An antibody Fv against a sigma-70 region 4 domain protein

The target is a protein from Nitrospinota containing an RNA polymerase sigma factor 70 region 4 type 2 domain. The sequence used here may be just one domain of it.

Target sequence: MNETTTVANLDELGIVPGNMEKESWLDCLAEGIDDLPVTERLIISLFYYEGLTIQEIALVLEMAEPEVSKIHYDTVLELLKR

Starting Fv: VH: QVQLQESGPGLVKPSETLSLTCTVSGFSVSRSYLHWVRQAPGKGLEWLGVISSNGKTDYNTPFTSRLTISVDTSKNQFSLKLSSVTAADTAVYYCARTYDNPFDHWGQGTLVTVSS VL: EIVLTQSPDFQSVTPKEKVTITCRASQSIYYFLHWYQQKPDQSPKLLIKHASTLASGIPSRFSGSGSGTDFTLTINSLEAEDAATYYCQQAGTYPYTFGQGTKLEIK

Predicted structure:
């Protein structure tokens, strides 16, 4: 995964607070990803580690675009609570 | 550079089928979800439906019986057919793509008039 | 189906004034609310994504806020080029829906 490309876009997605450092988010991902349910883990891995767009993930997983967007958003919020 | 361009007849007779093609460049339809949106003159935007490159579609409820969206990955194109048209189908038709949820690029739009 | 209700439908505005446009969703769409600007005879242009994030190339006088069901687009100091129709759009679930539009004109 290209860490710089994926993490640099977090603020543009409106998902992670703009004052969170990239290193803190990467640590959050590394600590929490193995505990996620399968679908959530796949979406997070494909987006943050493989660098796929939401549209590409939706295609690969045969899910609707907004469904992937929602799971991504909910999962990021859950990881941030930890 | 991402571009989408609508093409097709600007005039369609009532009861016939409206047929449009969107030609895409700067990205591949094979990795995309591709949408049609229309706008009647002086009115708001109306989402018609979406297709993925593997042919899965979702249509807005009023159009489920009349609308067909299809994709041709070899030509980097996708298309719309709307059957049994009436004057209410007169509109500017846009093709558009989503990136990370919103519509980030739109075609220029093409006016289709339904008239005898 | 999620209905988006914009307010106002129309506003005539003096340059340099602050403009606020609201969009209310009939059920929660989290942050999956986007704003578009459409000038006469042009395609819509993405303005604000995910309720509050400015799209690339959009002037900082535009801002968005809200989540869930109540959203606001703000233009802090209106310029003449901002005369346009503004639409909110939800992308939380199919079918995607748009607000009815808010037309801004210059006094």
């Amino acid at each position: 995964m290209n860490e710089t490309t994926t993490v640099a876009n977090l603020d543009e997605l409106g998902i992670v607070p703009g004052n969170m450092e990239k290193e803190s988010w990467l640590d959050c991902l590394a600590e929490g990803i193995d505990d996620l349910p399968v679908t959530e883990r796949l979406i997070i891995s494909l987006f943050y580690y493989e660098g796929l767009t939401i549209q590409e993930i939706a295609l690969v997983l045969e899910m609707a675009e907004p469904e992937v967007s929602k799971i991504h958003y909910d999962t990021v919020l859950e990881l941030l609570k930890r | 550079q991402v571009q989408l361009q609508e093409s097709g007849p600007g005039l369609v007779k009532p009861s016939e089928t409206l047929s449009l093609t969107c030609t895409v460049s700067g990205f591949s339809v094979s990795r995309s979800y591709l949408h049609w949106v229309r706008q009647a003159p002086g009115k708001g935007l109306e989402w018609l439906g979406v297709i993925s490159s593997n042919g899965k579609t979702d249509y807005n409820t009023p159009f489920t019986s009349r609308l067909t969206i299809s994709v041709d990955t070899s030509k980097n194109q996708f298309s719309l057919k709307l059957s049994s048209v009436t004057a209410a189908d007169t509109a500017v038709y846009y093709c558009a793509r989503t990136y990370d949820n919103p519509f980030d690029h739109w075609g220029q739009g093409t006016l289709v008039t339904v008239s005898s | 189906e999620i209905v988006l209700t914009q307010s106002p439908d129309f506003q005539s505005v003096t340059p340099k004034e602050k403009v606020t446009i609201t969009c209310r969703a009939s059920q929660s769409i989290y942050y999956f609310l986007h704003w578009y600007q459409q000038k006469p005879d042009q395609s819509p242009k993405l303005l604000i994504k995910h309720a509050s994030t400015l799209a690339s190339g959009i002037p900082s006088r535009f801002s968005g806020s809200g989540s869930g069901t109540d959203f606001t687009l703000t233009i802090n100091s209106l310029e003449a080029e901002d005369a346009a129709t503004y639409y909110c759009q939800q992308a939380g679930t199919y079918p995607y829906t748009f607000g009815q539009g808010t037309k801004l004109e210059i006094k």

The site is mostly helical. It takes in target residues Asp11 to Leu13 and much of the stretch from Thr53 to Asp74, mixing charged and nonpolar side chains. Binder residues are marked VH or VL, and all others belong to the target. Numbering is sequential along each chain and follows no antibody scheme.

All structures and binding effects here are computed, not measured. Each mutant is made from, and compared with, the best design so far, called the current lead.

How is binding affected by lysine in place of VL Tyr94?

Prediction: Negatively, and by a lot. In the starting design, this CDR-L3 tyrosine hydrogen-bonds to the target's Glu65 and rests against Pro66. Lysine could in principle pair with a glutamate, yet the mutant has no reliable bound pose. A flexible, charged chain seems a poor substitute for a ring that holds its hydroxyl in position.

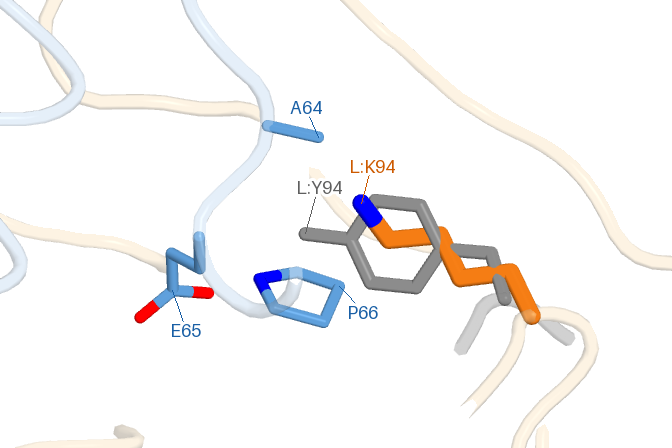
Lysine (orange) in place of VL Tyr94 (gray), laid onto the earlier design's pose, with target Ala64, Glu65 and Pro66 in blue. Here and below, any dashes link polar atoms that lie close in one sampled model; the text counts only contacts that most of the models share.

True or false: compared with the current lead, phenylalanine in place of VL Gly92 changes binding very little.

Prediction: False; modelled binding improves. Glycine at this CDR-L3 position only grazes the target's Pro66, whereas phenylalanine lies against Lys70, whose long hydrocarbon stem can suit a ring. The added packing appears to outweigh a new close approach between two negative charges, VH Asp100 and target Glu12. This mutant becomes the current lead.

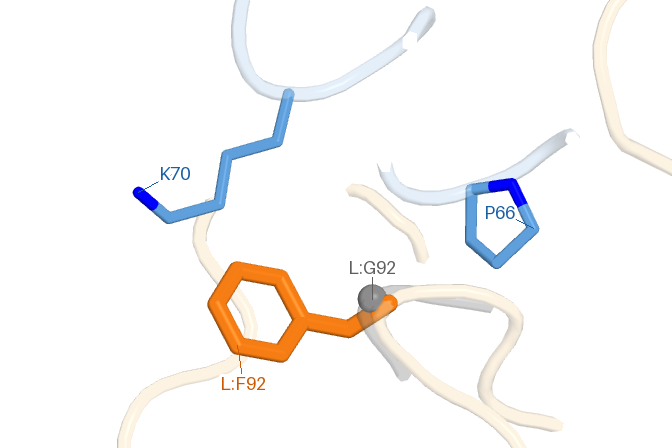
Phenylalanine in place of VL Gly92, with target Pro66 and Lys70.

If we put serine in place of VH Thr98, do we lose affinity?

Prediction: Yes, computed affinity falls sharply. This CDR-H3 threonine hydrogen-bonds to the target's Glu65, and with serine the complex cannot be placed with confidence. Serine keeps the hydroxyl, so threonine's methyl group may help to orient it.

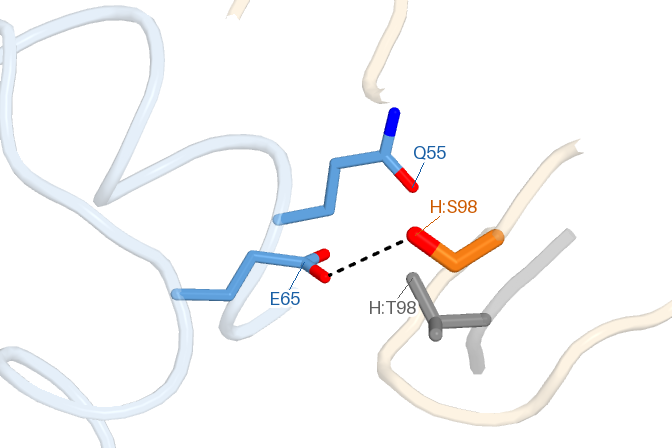
Serine in place of VH Thr98, with target Gln55 and Glu65.

Gain, loss or no change from arginine in place of VL Tyr94?

Prediction: Loss, and a large one. In the current lead, the tyrosine touches the target's Ala64 and Pro66 while bonding to Glu65. Arginine, like lysine, yields no dependable pose, suggesting that opposite charge cannot make up for the tyrosine's fit.

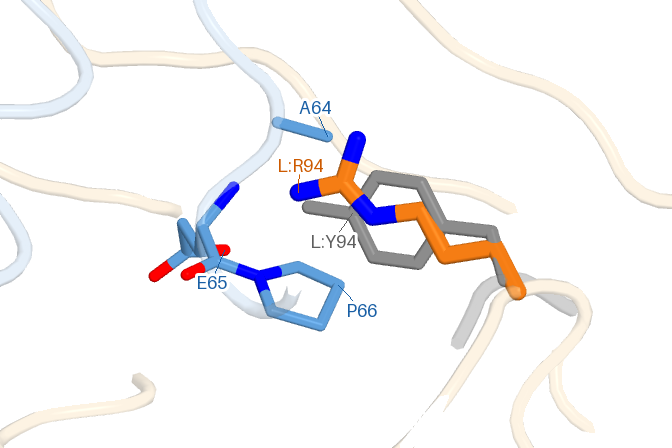
Arginine in place of VL Tyr94, laid onto the earlier design's pose, with target Ala64, Glu65 and Pro66.

Does phenylalanine in place of VL Tyr96 leave binding unchanged?

Prediction: No, expected binding goes down steeply. This CDR-L3 tyrosine sits against the target's Pro66. Phenylalanine lacks only the hydroxyl, yet the bound arrangement becomes uncertain. The hydroxyl therefore seems to matter, although the contact with Pro66 does not explain why.

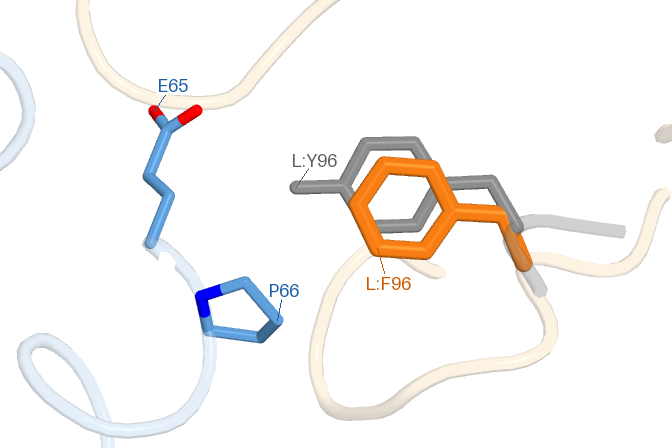
Phenylalanine in place of VL Tyr96, with target Glu65 and Pro66.

How is binding affected by tryptophan in place of VL Phe32?

Prediction: Very negatively. Either ring at this CDR-L1 position meets the target's Ser69, Lys70 and Tyr73. Elsewhere, however, Glu65 loses its packing with VH Tyr33 and its hydrogen bond with VH His35. The larger ring may shift the target enough to disturb the VH side of the interface.

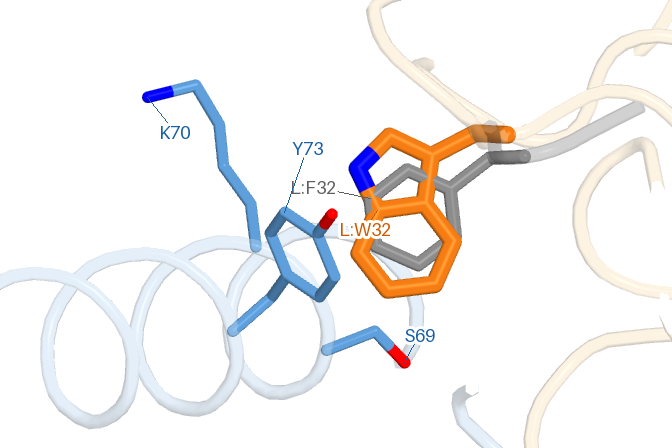
Tryptophan in place of VL Phe32, with target Ser69, Lys70 and Tyr73.

True or false: threonine in place of VL Tyr94 makes little difference to binding.

Prediction: False; modelled binding deteriorates severely, and no convincing pose emerges. Threonine has a hydroxyl, but is probably too short to reach the target's Glu65 while covering Ala64 and Pro66 as tyrosine does.

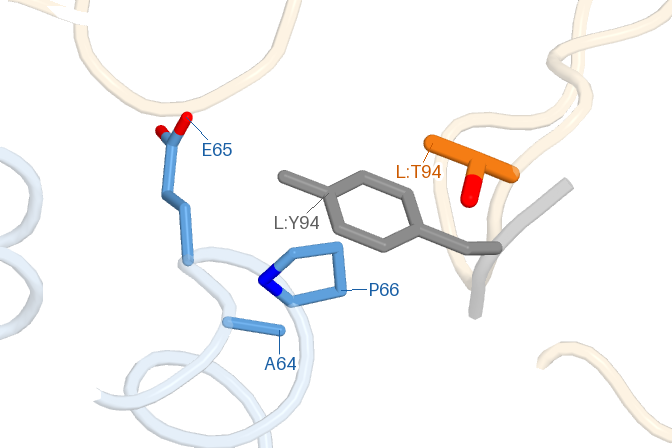
Threonine in place of VL Tyr94, with target Ala64, Glu65 and Pro66.

If we put threonine in place of VL Tyr96, do we lose affinity?

Prediction: Yes, computed affinity falls a long way. The ring that lay on the target's Pro66 is gone, and the pose is left in doubt. Taken with the phenylalanine mutant, this suggests that neither a ring nor a hydroxyl is enough alone.

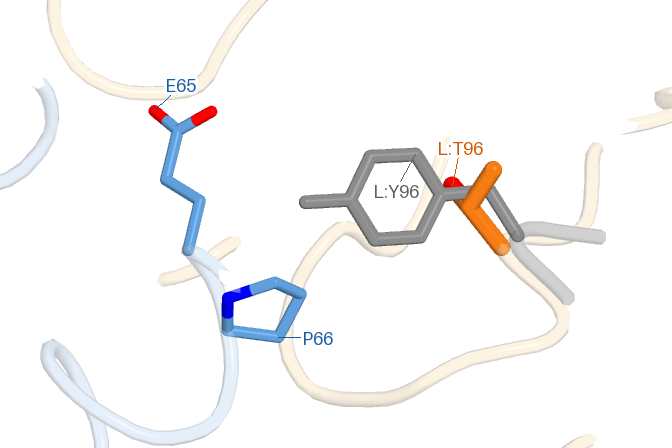
Threonine in place of VL Tyr96, with target Glu65 and Pro66.

Gain, loss or no change from valine in place of VL Tyr31?

Prediction: Gain. Valine keeps this CDR-L1 position in contact with the target's Tyr73, and neighbouring VL Tyr30 now reaches Asp74. A compact nonpolar side chain may give the loop room to settle against the helix. This mutant, which also carries VL Phe92, becomes the current lead.

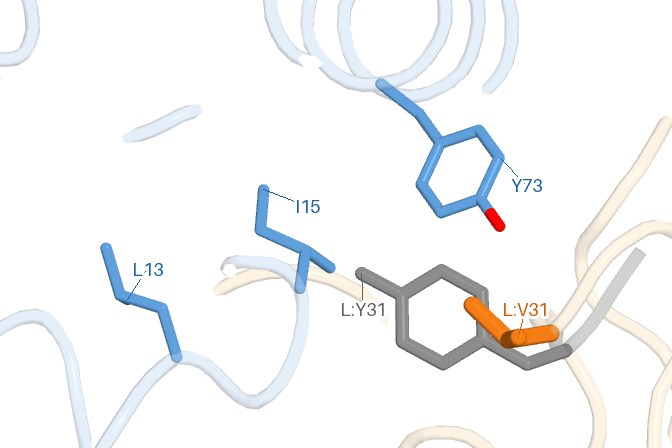
Valine in place of VL Tyr31, with target Leu13, Ile15 and Tyr73.

Does arginine in place of VL Tyr96 leave binding unchanged?

Prediction: No, expected binding drops heavily, and the mutant has no trustworthy pose. Arginine is long and can donate hydrogen bonds, but it probably cannot reproduce the fit of tyrosine against the target's Pro66.

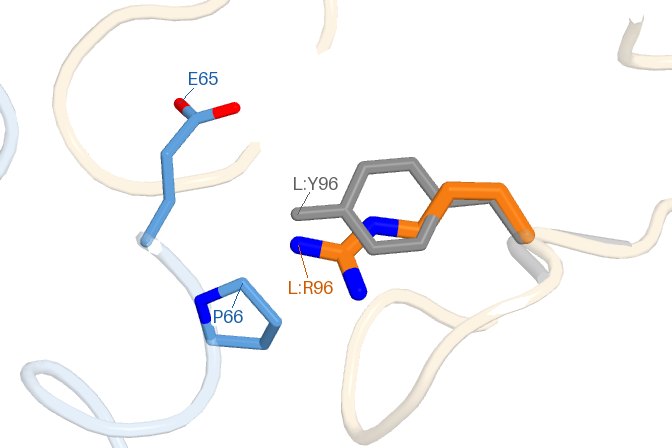
Arginine in place of VL Tyr96, laid onto the earlier design's pose, with target Glu65 and Pro66.

How is binding affected by isoleucine in place of VL Tyr94?

Prediction: Negatively, by a wide margin. Isoleucine offers nonpolar bulk for the target's Ala64 and Pro66, but its side chain cannot hydrogen-bond to Glu65, and no reliable complex results. The position appears to need both tyrosine's shape and its polar tip.

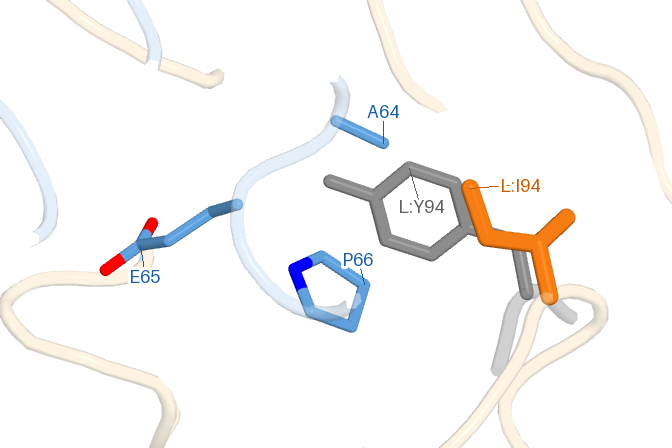
Isoleucine in place of VL Tyr94, with target Ala64, Glu65 and Pro66.

True or false: asparagine in place of VH Tyr33 changes binding very little.

Prediction: False; modelled binding deteriorates greatly. This CDR-H1 tyrosine lies across the target's Gln55, Ala58, Leu59 and Glu65, and hydrogen-bonds to the backbone of Met63. Asparagine trades all that for a hydrogen bond to Glu65. VH Thr98 gains a bond from its backbone to Gln55, but VH His35 and VL Tyr94 both lose theirs to Glu65. The new polar contacts apparently repay little of the cost.

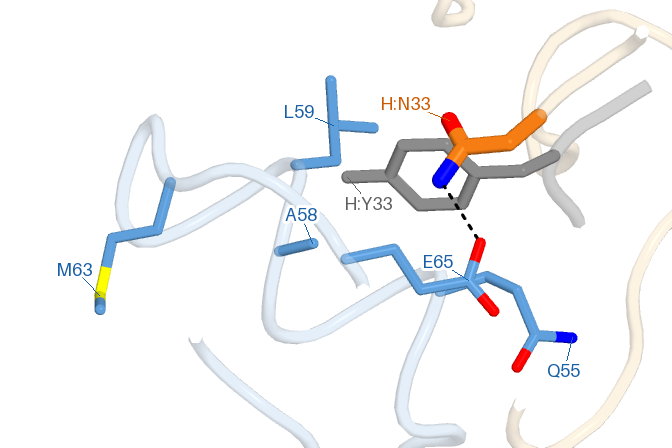
Asparagine in place of VH Tyr33, with target Gln55, Ala58, Leu59, Met63 and Glu65.

If we put histidine in place of VH Arg31, do we lose affinity?

Prediction: No, computed affinity is roughly kept. The CDR-H1 arginine leans on the target's Glu56 and forms a salt bridge with it, whereas histidine only brushes Gln55, Glu56 and Leu59. New contacts with the target's Glu12 may compensate: VL Lys49 forms a salt bridge with it, and VL Thr53 hydrogen-bonds to its backbone. The current lead keeps arginine.

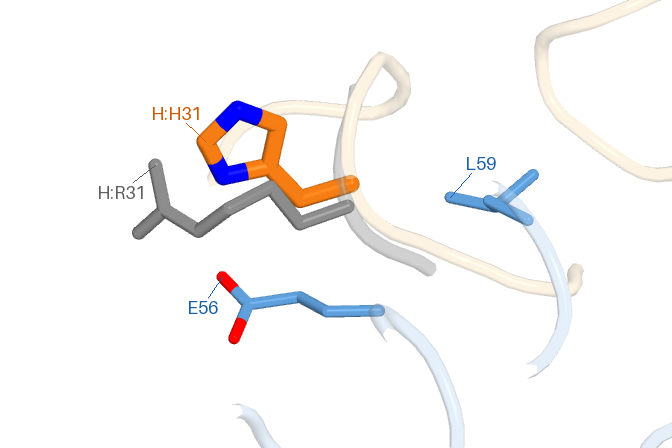
Histidine in place of VH Arg31, with target Glu56 and Leu59.

Gain, loss or no change from proline in place of VL Tyr96?

Prediction: Loss. Proline gives up the packing against Pro66 and makes no lasting contact with the target. VH His35 and VL Tyr94 lose their hydrogen bonds to Glu65, though VL Lys49 gains a salt bridge with Glu12. VL Tyr96 may thus help to organize the groups around Glu65. The contacts leave open why proline costs less than the other replacements.

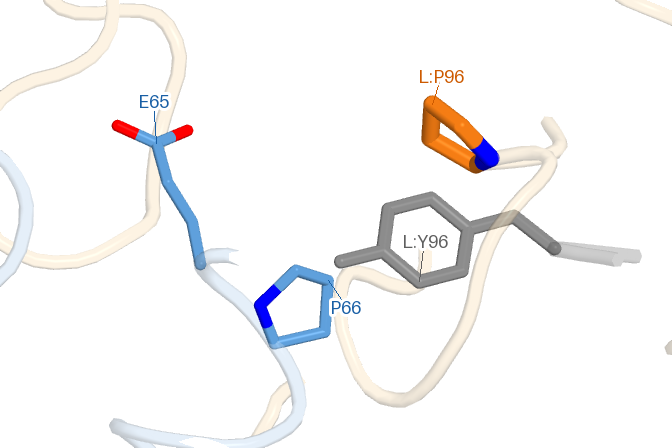
Proline in place of VL Tyr96, with target Glu65 and Pro66.

Now that the current lead carries VL Val31, does serine in place of VH Thr98 leave binding unchanged?

Prediction: No, expected binding goes down, though less steeply than before. Serine keeps the hydrogen bond to the target's Glu65 and adds one from its backbone to Gln55, while the backbone of VH Asn101 also bonds to Glu65. However, Glu65 loses its bonds with VH His35 and VL Tyr94 and its packing with VH Tyr33. Threonine's branched shape may hold the glutamate where those partners can reach it.

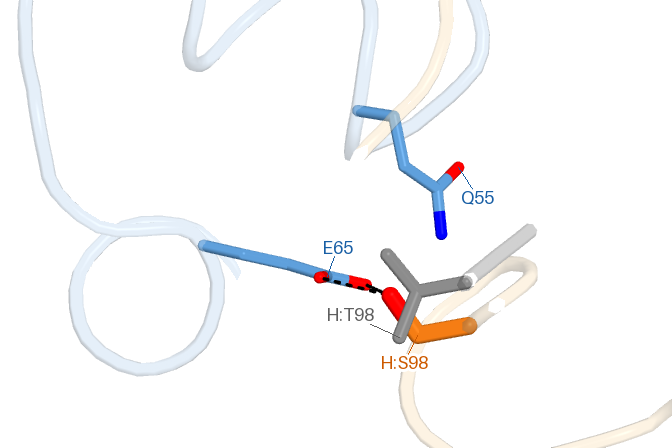
Serine in place of VH Thr98, with target Gln55 and Glu65.

How is binding affected by arginine in place of VH Tyr33?

Prediction: Very negatively, with no well-defined pose. Arginine has the length that asparagine lacks, but it probably cannot match the tyrosine's broad packing around the target's Ala58 and Leu59 together with its bond to the Met63 backbone.

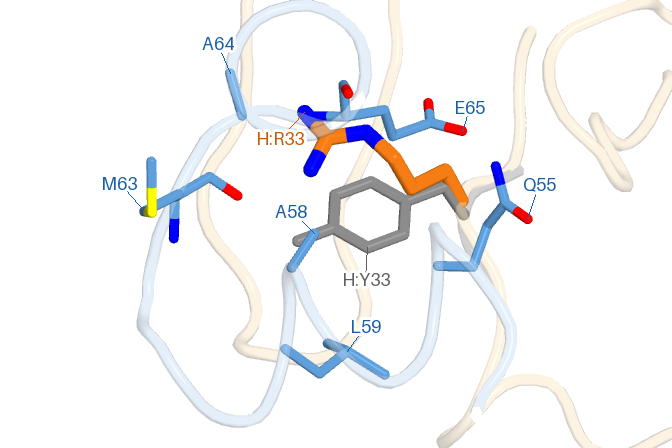
Arginine in place of VH Tyr33, laid onto the earlier design's pose, with target Gln55, Ala58, Leu59, Met63, Ala64 and Glu65.

True or false: lysine in place of VH Arg31 changes binding very little.

Prediction: True. Lysine still rests on the target's Glu56, but without the salt bridge. As histidine is also tolerated, that bridge seems to add little to modelled binding. The current lead again keeps arginine.

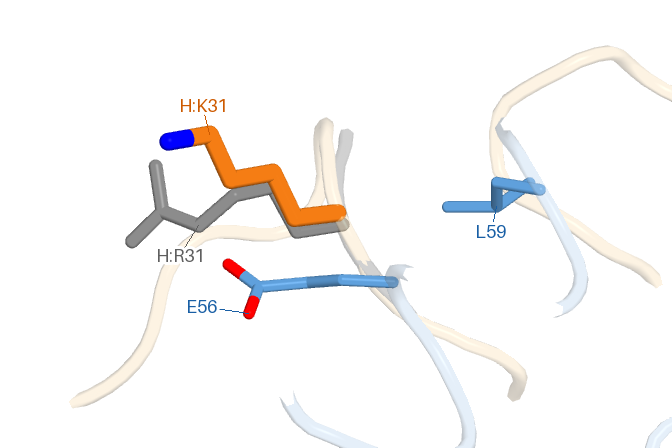
Lysine in place of VH Arg31, with target Glu56 and Leu59.

If we put glutamate in place of VL Tyr30, do we lose affinity?

Prediction: No, we are expected to gain it. This CDR-L1 tyrosine touches the target's Lys70, Tyr73 and Asp74. Glutamate keeps only the packing against Lys70, but adds a salt bridge to it. That pairing seems to outweigh both the lost ring contacts and the nearby negative charge of Asp74. This mutant becomes the current lead.

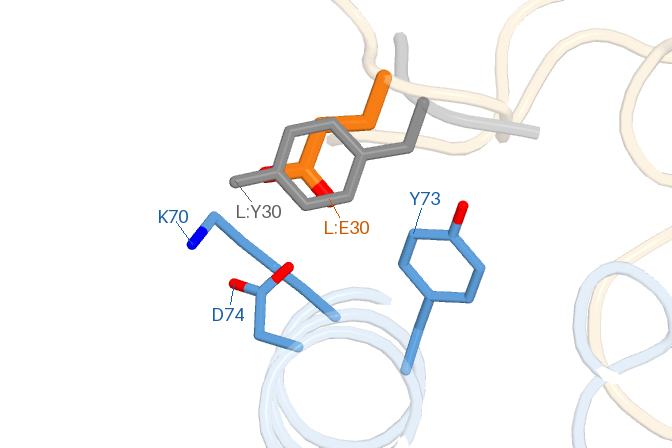
Glutamate in place of VL Tyr30, with target Lys70, Tyr73 and Asp74.

Which design ranks highest overall?

It is the one with glutamate in place of VL Tyr30, valine in place of VL Tyr31 and phenylalanine in place of VL Gly92, with VH unchanged. It is predicted to bind far better than the starting design, and its interface is modelled with confidence.

Final Fv: VH: QVQLQESGPGLVKPSETLSLTCTVSGFSVSRSYLHWVRQAPGKGLEWLGVISSNGKTDYNTPFTSRLTISVDTSKNQFSLKLSSVTAADTAVYYCARTYDNPFDHWGQGTLVTVSS VL: EIVLTQSPDFQSVTPKEKVTITCRASQSIEVFLHWYQQKPDQSPKLLIKHASTLASGIPSRFSGSGSGTDFTLTINSLEAEDAATYYCQQAFTYPYTFGQGTKLEIK

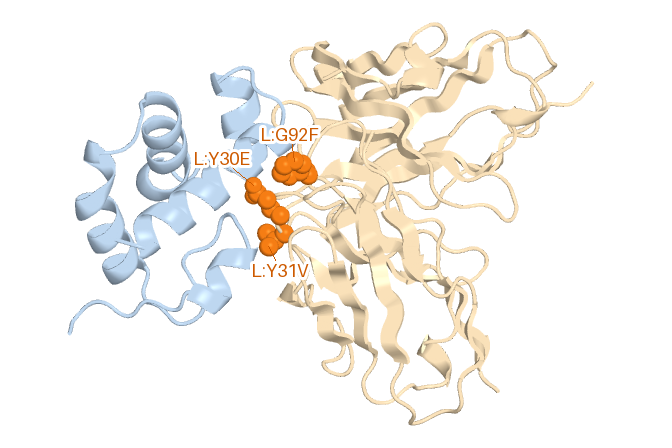
The whole final complex, with the target pale blue, the binder pale orange and the side chains that differ from the start as orange spheres.

What does this target want from a binder?

The predictions favor an intact set of partners around the target's Glu65 and Pro66. VH His35, VH Thr98 and VL Tyr94 hydrogen-bond to the glutamate, VL Tyr94 and VL Tyr96 cover the proline, and VH Tyr33 spans from Glu65 to the helix bearing Ala58 and Leu59. Tyrosine outranks every replacement tried at VH 33, VL 94 and VL 96, and threonine outranks serine at VH 98.

Around the target's Lys70 and Tyr73, they favor phenylalanine at VL 92 to pack against the lysine, glutamate at VL 30 to pair with its charge, compact valine at VL 31 and phenylalanine at VL 32. VH 31 is more forgiving, with arginine, lysine and histidine ranking about equally.

They disfavor enlarging VL Phe32 to tryptophan, trading the central tyrosines for positive side chains despite the nearby glutamate, and gaining new contacts at the expense of the existing hydrogen bonds to the target's Glu65.